Mutations in a nanobody designed against an immunity protein 63 domain

The target was an immunity protein 63 domain-containing protein from Alphaproteobacteria, possibly a single domain of it.

Target sequence: MTESEQPTKADLDRSARALLAFLERNLHERLFDYPFGSSYPKNSCESVSLIHTYLLEEKYRLGNVRIIKGTNRRHEHHLWVMADDLIYDLTAHQFPSREPVIGALADKFLLDEYPDWSFETNRDFVDRDEVIALYRAGVIPF

Starting nanobody: EVQLVESGGGLVQAGGSLRLSCVASGIERLSDISAWYRQPPGNERDWVATIYKTKLIYADSVKGRFTVSRDNAKNTLYLQMNSLEPEDTATYYCWDNTGNIWGQGTLVTVSS

Predicted complex (target, then binder):
Amino acid sequence: MTESEQPTKADLDRSARALLAFLERNLHERLFDYPFGSSYPKNSCESVSLIHTYLLEEKYRLGNVRIIKGTNRRHEHHLWVMADDLIYDLTAHQFPSREPVIGALADKFLLDEYPDWSFETNRDFVDRDEVIALYRAGVIPF
Amino acid sequence: EVQLVESGGGLVQAGGSLRLSCVASGIERLSDISAWYRQPPGNERDWVATIYKTKLIYADSVKGRFTVSRDNAKNTLYLQMNSLEPEDTATYYCWDNTGNIWGQGTLVTVSS
């Protein structure tokens, strides 16, 4: 069952691009008011990582989605998502000359700037039930 | 037991209008989030419109032509479809977040 239902990298990347487009559209349309959404992509890495994780788990029933919390030399945090060995960072373009990261096996900027990292397990910042309801209702594409 | 029943589908000429209804039973009222979807013949189910609290949200393909609304006293979700095109031909389904339930669908056929 799980092997026949496993998403491909192409599936995961397509879903990430749909979410990215929604996050950018939401700045103007204000359909979903999530923490720090009005400043997206800035200050929103935790919110976006949670939203992305909830959608991956809901649509694909993935059991190995991790939120990475990295800390830089100035003790500032940045959060991104890993699905198995694939990196997704839909707030990466908050940094100069960066684009969103979609399904990368490695990312030199994240490795170099955030070498001190751990798994973030606290999920209280964004309401999972609201994200899932909006996804099921067609508001959040994925 | 919660049920959703769609009605109002039928055959209509291009440029025409139809009003679909979705009556809920087995619950006191529809949730804050309800939606319409459609499934064109031989295709996947596509999102059409959502009512989310006071917000009305539409797929790009139907904006300006379709209007979703709700009558809480009748426990009914509506879809007003104007300026219908042949590509609007589909089975239309309502959905409500309470129990993540679907109706059985109502067929809309738009002839050229």

The site comprised the target's helical residues Glu29, Asp129, Glu130, Ala133, Leu134, Arg136 and Ala137, and loop residues Leu31, Asp127, Gly138 and Val139. Residues were numbered sequentially along each chain, without an antibody numbering scheme. Nothing was measured: all structures were computed, and every effect on binding was judged from the predicted interface. Each mutant was built on and compared with the reference, the best design so far, and every mutation was in the nanobody.

Mutant 1. p.Ile57Met was predicted to diminish binding. In the reference, this CDR2 isoleucine rested against the target's Leu31 and Val139. The mutant could not be placed reliably, but methionine is also hydrophobic, so its longer, more flexible shape may have suited the patch less well.

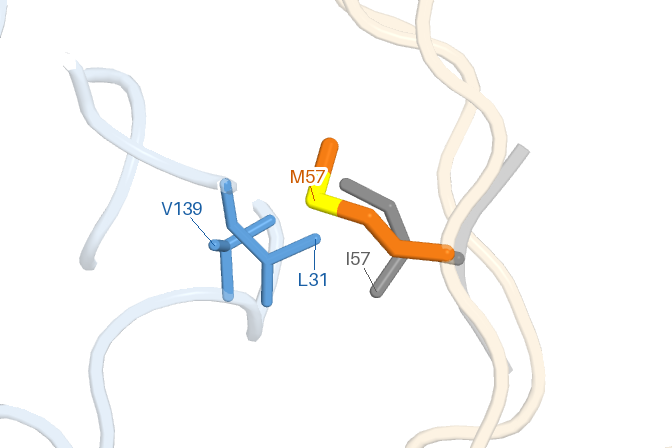
Close-up of p.Ile57Met beside target Leu31 and Val139, with the old side chain gray, the new one orange and target residues blue. Dashes in these pictures mark polar contacts in a single prediction; the text goes by what most predictions agree on, which may be fewer bonds.

Mutant 2. Predicted binding fell sharply with p.Ile57Tyr/p.Trp95Asp. Ile57 had covered target Leu31 and Val139, while Trp95 in CDR3 had lain against target Arg136 and Ala137. The new binding mode was uncertain. Crowding by tyrosine or loss of the broad indole surface could each have contributed.

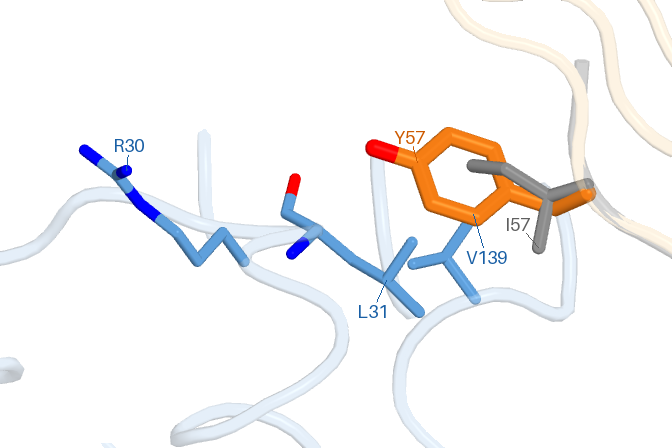
p.Ile57Tyr near target Arg30, Leu31 and Val139, with the mutant laid onto the reference pose.

Mutant 3. The CDR2 mutation p.Tyr52Gln diminished predicted binding. Tyrosine had hydrogen-bonded to target Glu130 and leaned on Leu134. No dependable pose emerged. Glutamine can also donate hydrogen bonds, which suggested that polarity alone could not replace the ring's shape and reach.

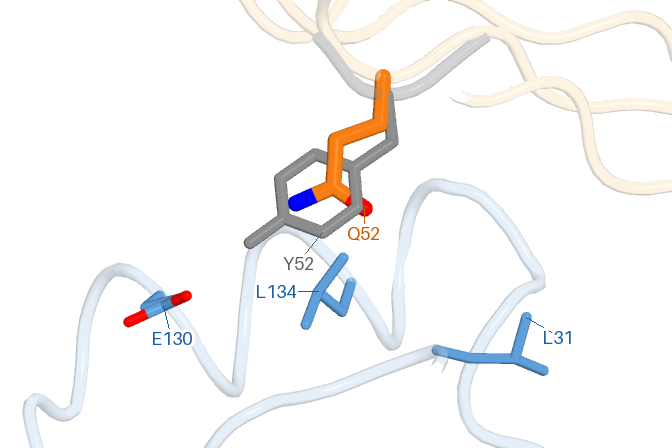
p.Tyr52Gln with target Leu31, Glu130 and Leu134.

Mutant 4. For p.Tyr52Asn/p.Ile57Phe, the prediction was greatly diminished binding. The pair shortened the side chain that had reached target Glu130 and Leu134 and enlarged the one against Leu31 and Val139. The complex was too uncertain to show which mattered more.

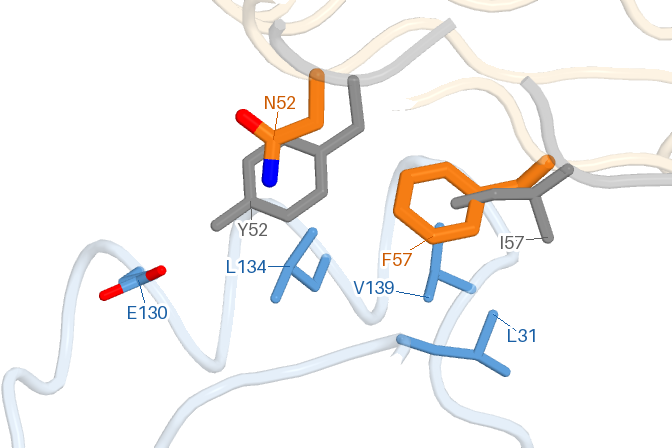
p.Tyr52Asn/p.Ile57Phe among target Leu31, Glu130, Leu134 and Val139.

Mutant 5. p.Thr50Val/p.Tyr52Ser was expected to diminish binding. Thr50 in CDR2 had hydrogen-bonded to the target's Ala137 backbone and touched Val139, whereas valine only grazed Leu134, Ala137 and Val139. Ser52 still bonded to Glu130 but lacked tyrosine's contact with Leu134.

In the framework, Tyr37 exchanged its backbone hydrogen bonds to target Arg136 and Gly138 for one to Ala137, and Trp47 lost its bond to Ala137. The nanobody's Ile33 gained contact with Glu130. This mutant alone could not separate the two mutations' effects.

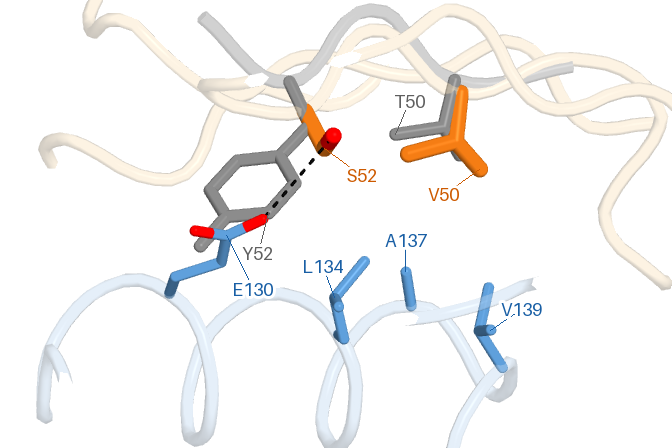
p.Thr50Val/p.Tyr52Ser near target Glu130, Leu134, Ala137 and Val139, with the old nanobody laid onto the new pose.

Mutant 6. With p.Lys55Trp, modelled binding was much diminished. The CDR2 lysine had donated a hydrogen bond to the backbone of target Arg30. The mutant's placement was unresolved, though a rigid, neutral indole was plausibly a poor substitute for a flexible chain with a charged tip.

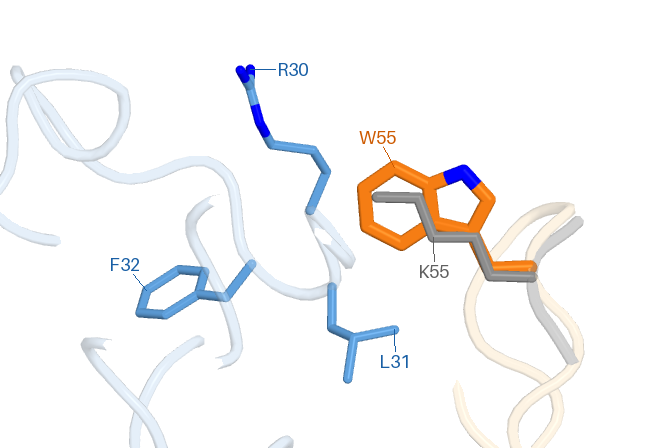
p.Lys55Trp beside target Arg30, Leu31 and Phe32.

Mutant 7. Two CDR3 mutations, p.Asn97Asp/p.Asn100Asp, were together predicted to diminish binding. The asparagines had touched target Ala133 and Arg136, respectively. Aspartates might have complemented the arginine, but no trustworthy pose was obtained. Two added negative charges may have been too many near a site that also held several acidic residues.

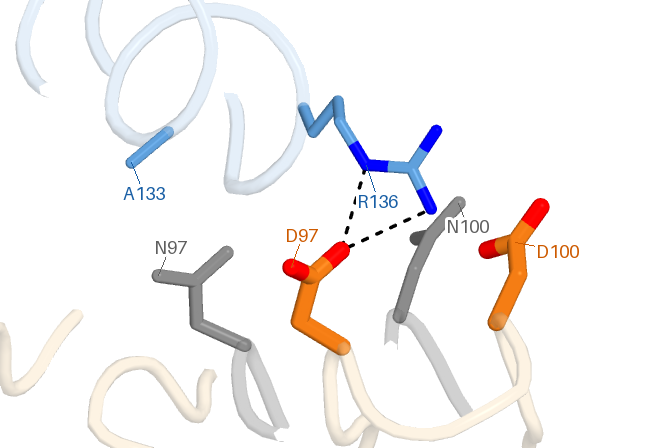
p.Asn97Asp/p.Asn100Asp with target Ala133 and Arg136.

Mutant 8. p.Ile57Leu strongly diminished predicted binding, and no reliable arrangement replaced the isoleucine's fit against target Leu31 and Val139. Leucine has the same size but branches one carbon farther from the backbone. Together with the methionine result, this suggested a need for isoleucine's particular shape.

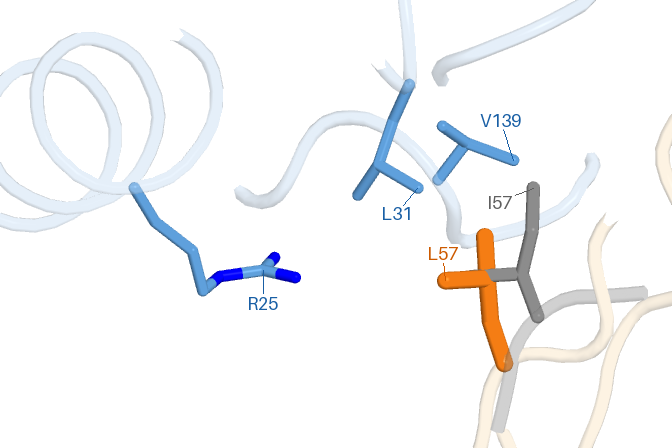
p.Ile57Leu near target Arg25, Leu31 and Val139.

Mutant 9. p.Thr50Val was predicted to boost binding greatly and became the reference. Replacing a hydroxyl with a methyl removed the hydrogen bond to the target's Ala137 backbone and left valine nestled against Ala137 and Val139. A wholly nonpolar side chain probably suited these neighbors better.

The pose also shifted. Tyr37 now bonded to the target backbone at Ala137 instead of Arg136 and Gly138, while Trp47 moved its backbone bond from Ala137 to Gly138 and gained contact with Leu31. Tyr52 lay against target Glu130 and Ala133, and Lys55 formed a salt bridge with Glu130. Since mutant 5 differed only in having Ser52, that serine accounted for its poorer showing.

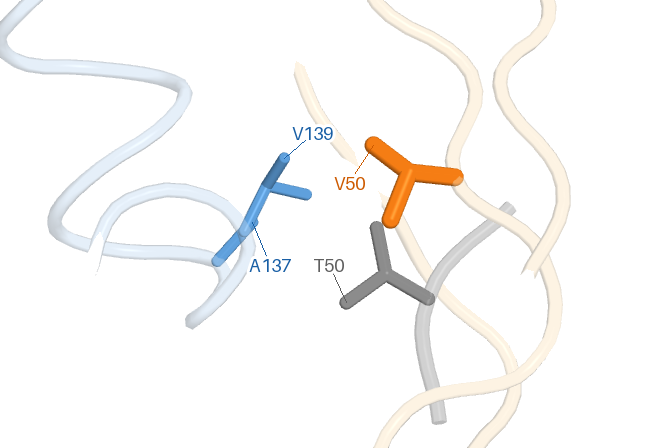
p.Thr50Val beside target Ala137 and Val139.

Mutant 10. A large drop in predicted binding followed p.Tyr52Phe/p.Asn97Ser. Tyr52 had pressed against target Glu130 and Ala133, while Asn97 had only brushed Arg136. The mutant's pose was indeterminate. Phenylalanine kept the ring, so the tyrosine hydroxyl may have mattered, but an effect of Ser97 could not be excluded.

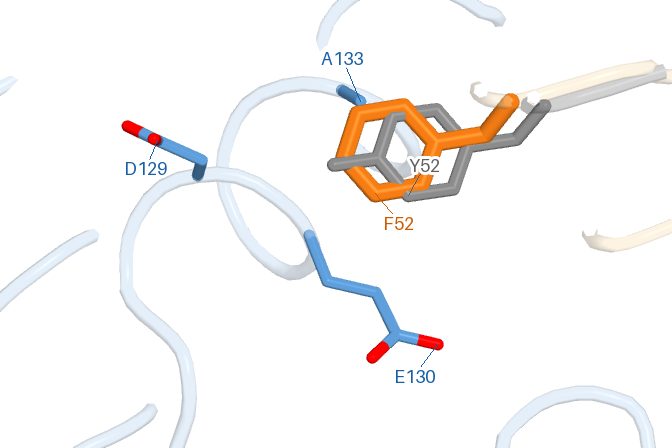
p.Tyr52Phe near target Asp129, Glu130 and Ala133.

Mutant 11. p.Tyr52His/p.Trp95Tyr also greatly diminished modelled binding, leaving the complex poorly defined. Both positions stayed aromatic but became smaller. The new rings may have covered too little of target Glu130 and Ala133 on one side, or Arg136 and Ala137 on the other.

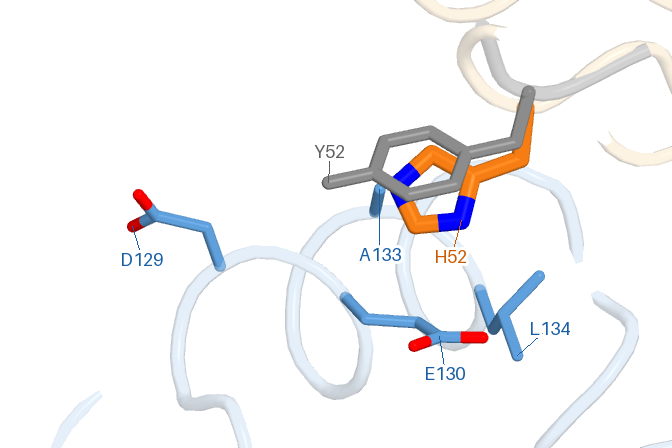
p.Tyr52His near target Asp129, Glu130, Ala133 and Leu134, with the mutant laid onto the reference pose.

Mutant 12. Binding was predicted to diminish with p.Ile33Arg/p.Trp95Lys. Ile33 in CDR1 had contacted target Ala133, Leu134 and Ala137, and Trp95 had covered Arg136 and Ala137. The nanobody adopted a different pose, in which Arg33 formed a salt bridge with target Glu130 and a hydrogen bond to the target's Asp33 backbone, while Lys95 paired with Asp127. These charge pairs apparently did not make up for the lost hydrophobic contacts.

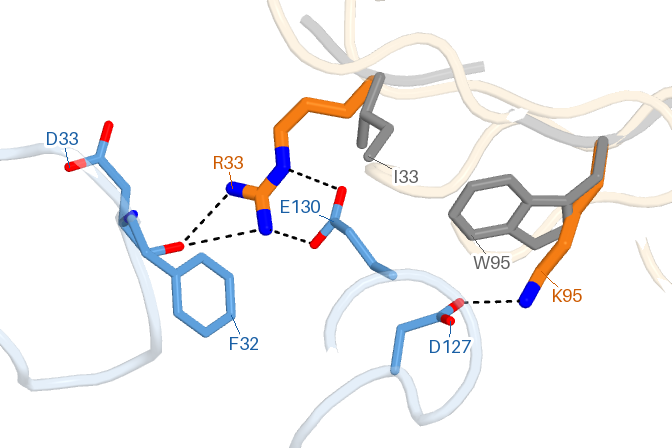
p.Ile33Arg/p.Trp95Lys with target Phe32, Asp33, Asp127 and Glu130, the old nanobody being laid onto the new pose.

Mutant 13. p.Lys55Arg was expected to diminish binding. Arginine retained the salt bridge to target Glu130 and added a hydrogen bond to the Leu31 backbone. However, it no longer lay snugly against Glu130, and the nanobody's Ile57 lost contact with target Leu134. Positive charge was evidently insufficient, and the broader guanidinium group may have disturbed the local fit.

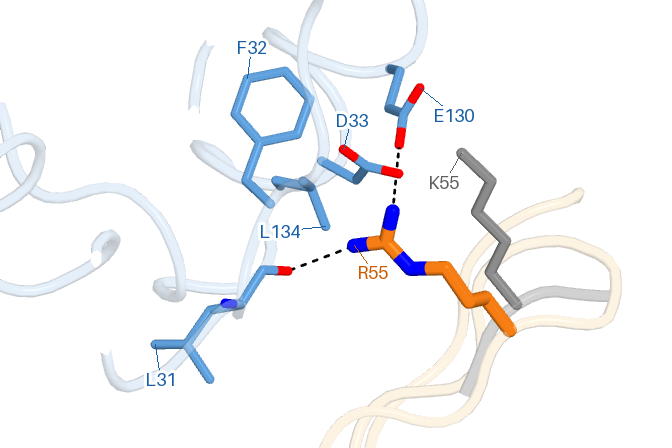
p.Lys55Arg among target Leu31, Phe32, Asp33, Glu130 and Leu134.

Mutant 14. p.Ile33Val/p.Asn97Asp boosted predicted binding, and both mutations were carried into the new reference. The smaller Val33 kept contact with target Ala133 but gave up Leu134 and Ala137. Where Asn97 had scarcely reached target Arg136, aspartate sat against it and formed a salt bridge.

That charge pair was a plausible source of the gain, although neither mutation was tested alone. Asp97 had also appeared in mutant 7, but alongside Asp100 and without Val33 or Val50, so its value may have depended on context.

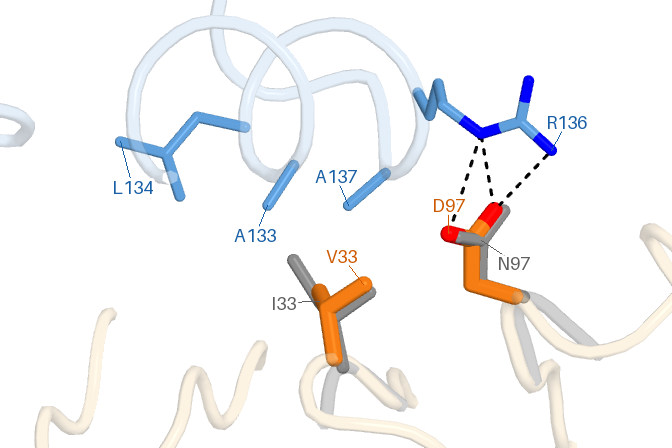
p.Ile33Val/p.Asn97Asp with target Ala133, Leu134, Arg136 and Ala137.

Mutant 15. The prediction for p.Val50Asn/p.Tyr52Trp was severely diminished binding, with no credible pose. Asparagine put a polar amide where valine had met target Ala137 and Val139, and tryptophan enlarged the ring that had fitted against Glu130 and Ala133. Either could have disrupted the interface.

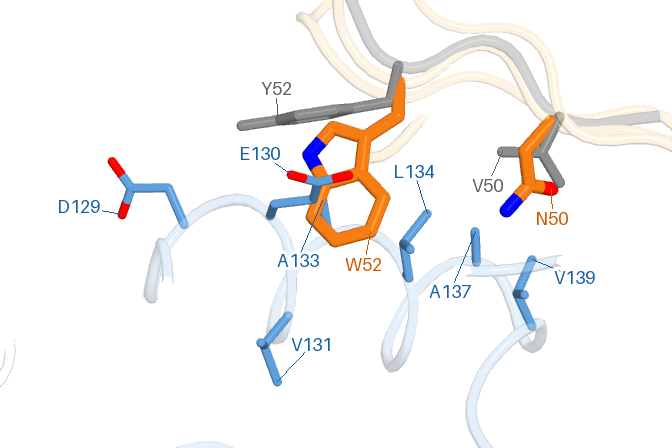
p.Val50Asn/p.Tyr52Trp near target Glu130, Ala133, Leu134, Ala137 and Val139, with the mutant laid onto the reference pose.

Mutant 16. p.Val33Asp/p.Tyr52Asn was predicted to diminish binding considerably. Both original side chains had touched target Ala133, and tyrosine had also met Glu130. The new geometry was unclear, but the pair removed nonpolar surface and introduced a negative charge that the target's Asp129 and Glu130 may have repelled.

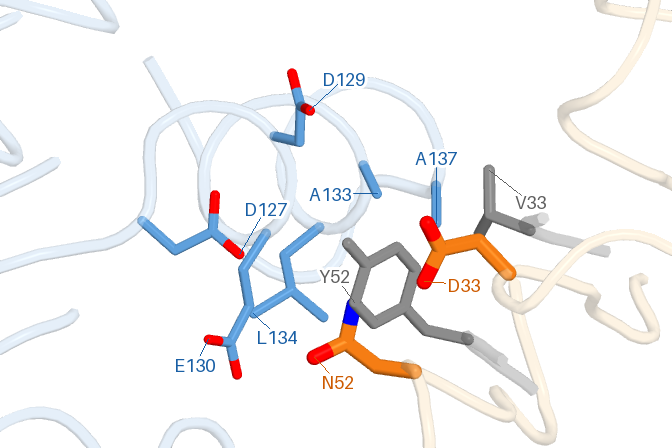
p.Val33Asp/p.Tyr52Asn near target Asp127, Asp129, Glu130, Ala133, Leu134 and Ala137.

Mutant 17. Under p.Lys55Asn/p.Asp97Trp, computed binding diminished steeply, and the nanobody could not be positioned with confidence. Lys55 had paired with target Glu130 and Asp97 with target Arg136. Neutral replacements could form neither salt bridge, a likely cause of the loss, though tryptophan's bulk may also have contributed.

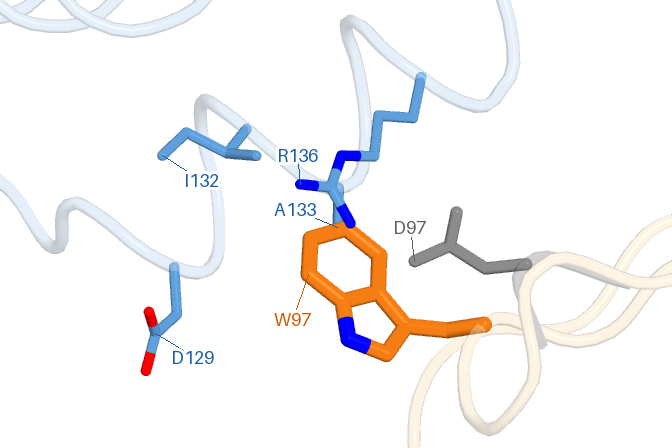
p.Asp97Trp near target Asp129, Ile132, Ala133 and Arg136.

The best design overall was mutant 14, carrying p.Ile33Val/p.Thr50Val/p.Asn97Asp. Its interface was modelled with confidence, and its predicted binding was far better than that of the starting nanobody.

Final nanobody: EVQLVESGGGLVQAGGSLRLSCVASGIERLSDVSAWYRQPPGNERDWVAVIYKTKLIYADSVKGRFTVSRDNAKNTLYLQMNSLEPEDTATYYCWDDTGNIWGQGTLVTVSS

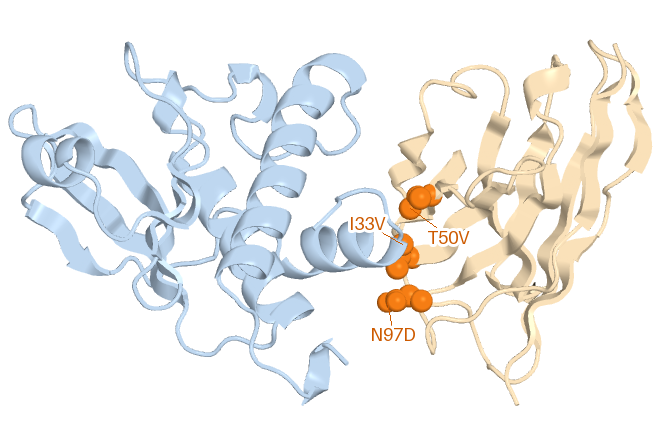
The whole final complex, with the target pale blue, the nanobody pale orange and side chains differing from the start as orange spheres.

For this target, the predictions favored a closely fitted nonpolar center. On the nanobody, that meant valine at 50 against target Ala137 and Val139, and isoleucine at 57 against Leu31, Leu134 and Val139. Tyr52 covered target Glu130 and Ala133, and every mutant that replaced it fared worse. Trp95 over target Arg136 and Ala137 and a small hydrophobic residue at 33 against Ala133 were also favored, although both were tested only in paired mutations.

Around this center, the preferred design placed complementary charges: Lys55 at target Glu130 and Asp97 at target Arg136. Framework residues Tyr37, Trp47 and Lys63 hydrogen-bonded to the target backbone at Ala137, Gly138 and Glu29, respectively, while the nanobody's Asp60 sat close to the like-charged Glu29. None of these four was varied.

The predictions argued against reshaping Ile57, replacing Tyr52, putting arginine or tryptophan at 55, and trading the hydrophobic contacts at 33 and 95 for charge. They favored adding a salt bridge only where the surrounding fit was largely preserved.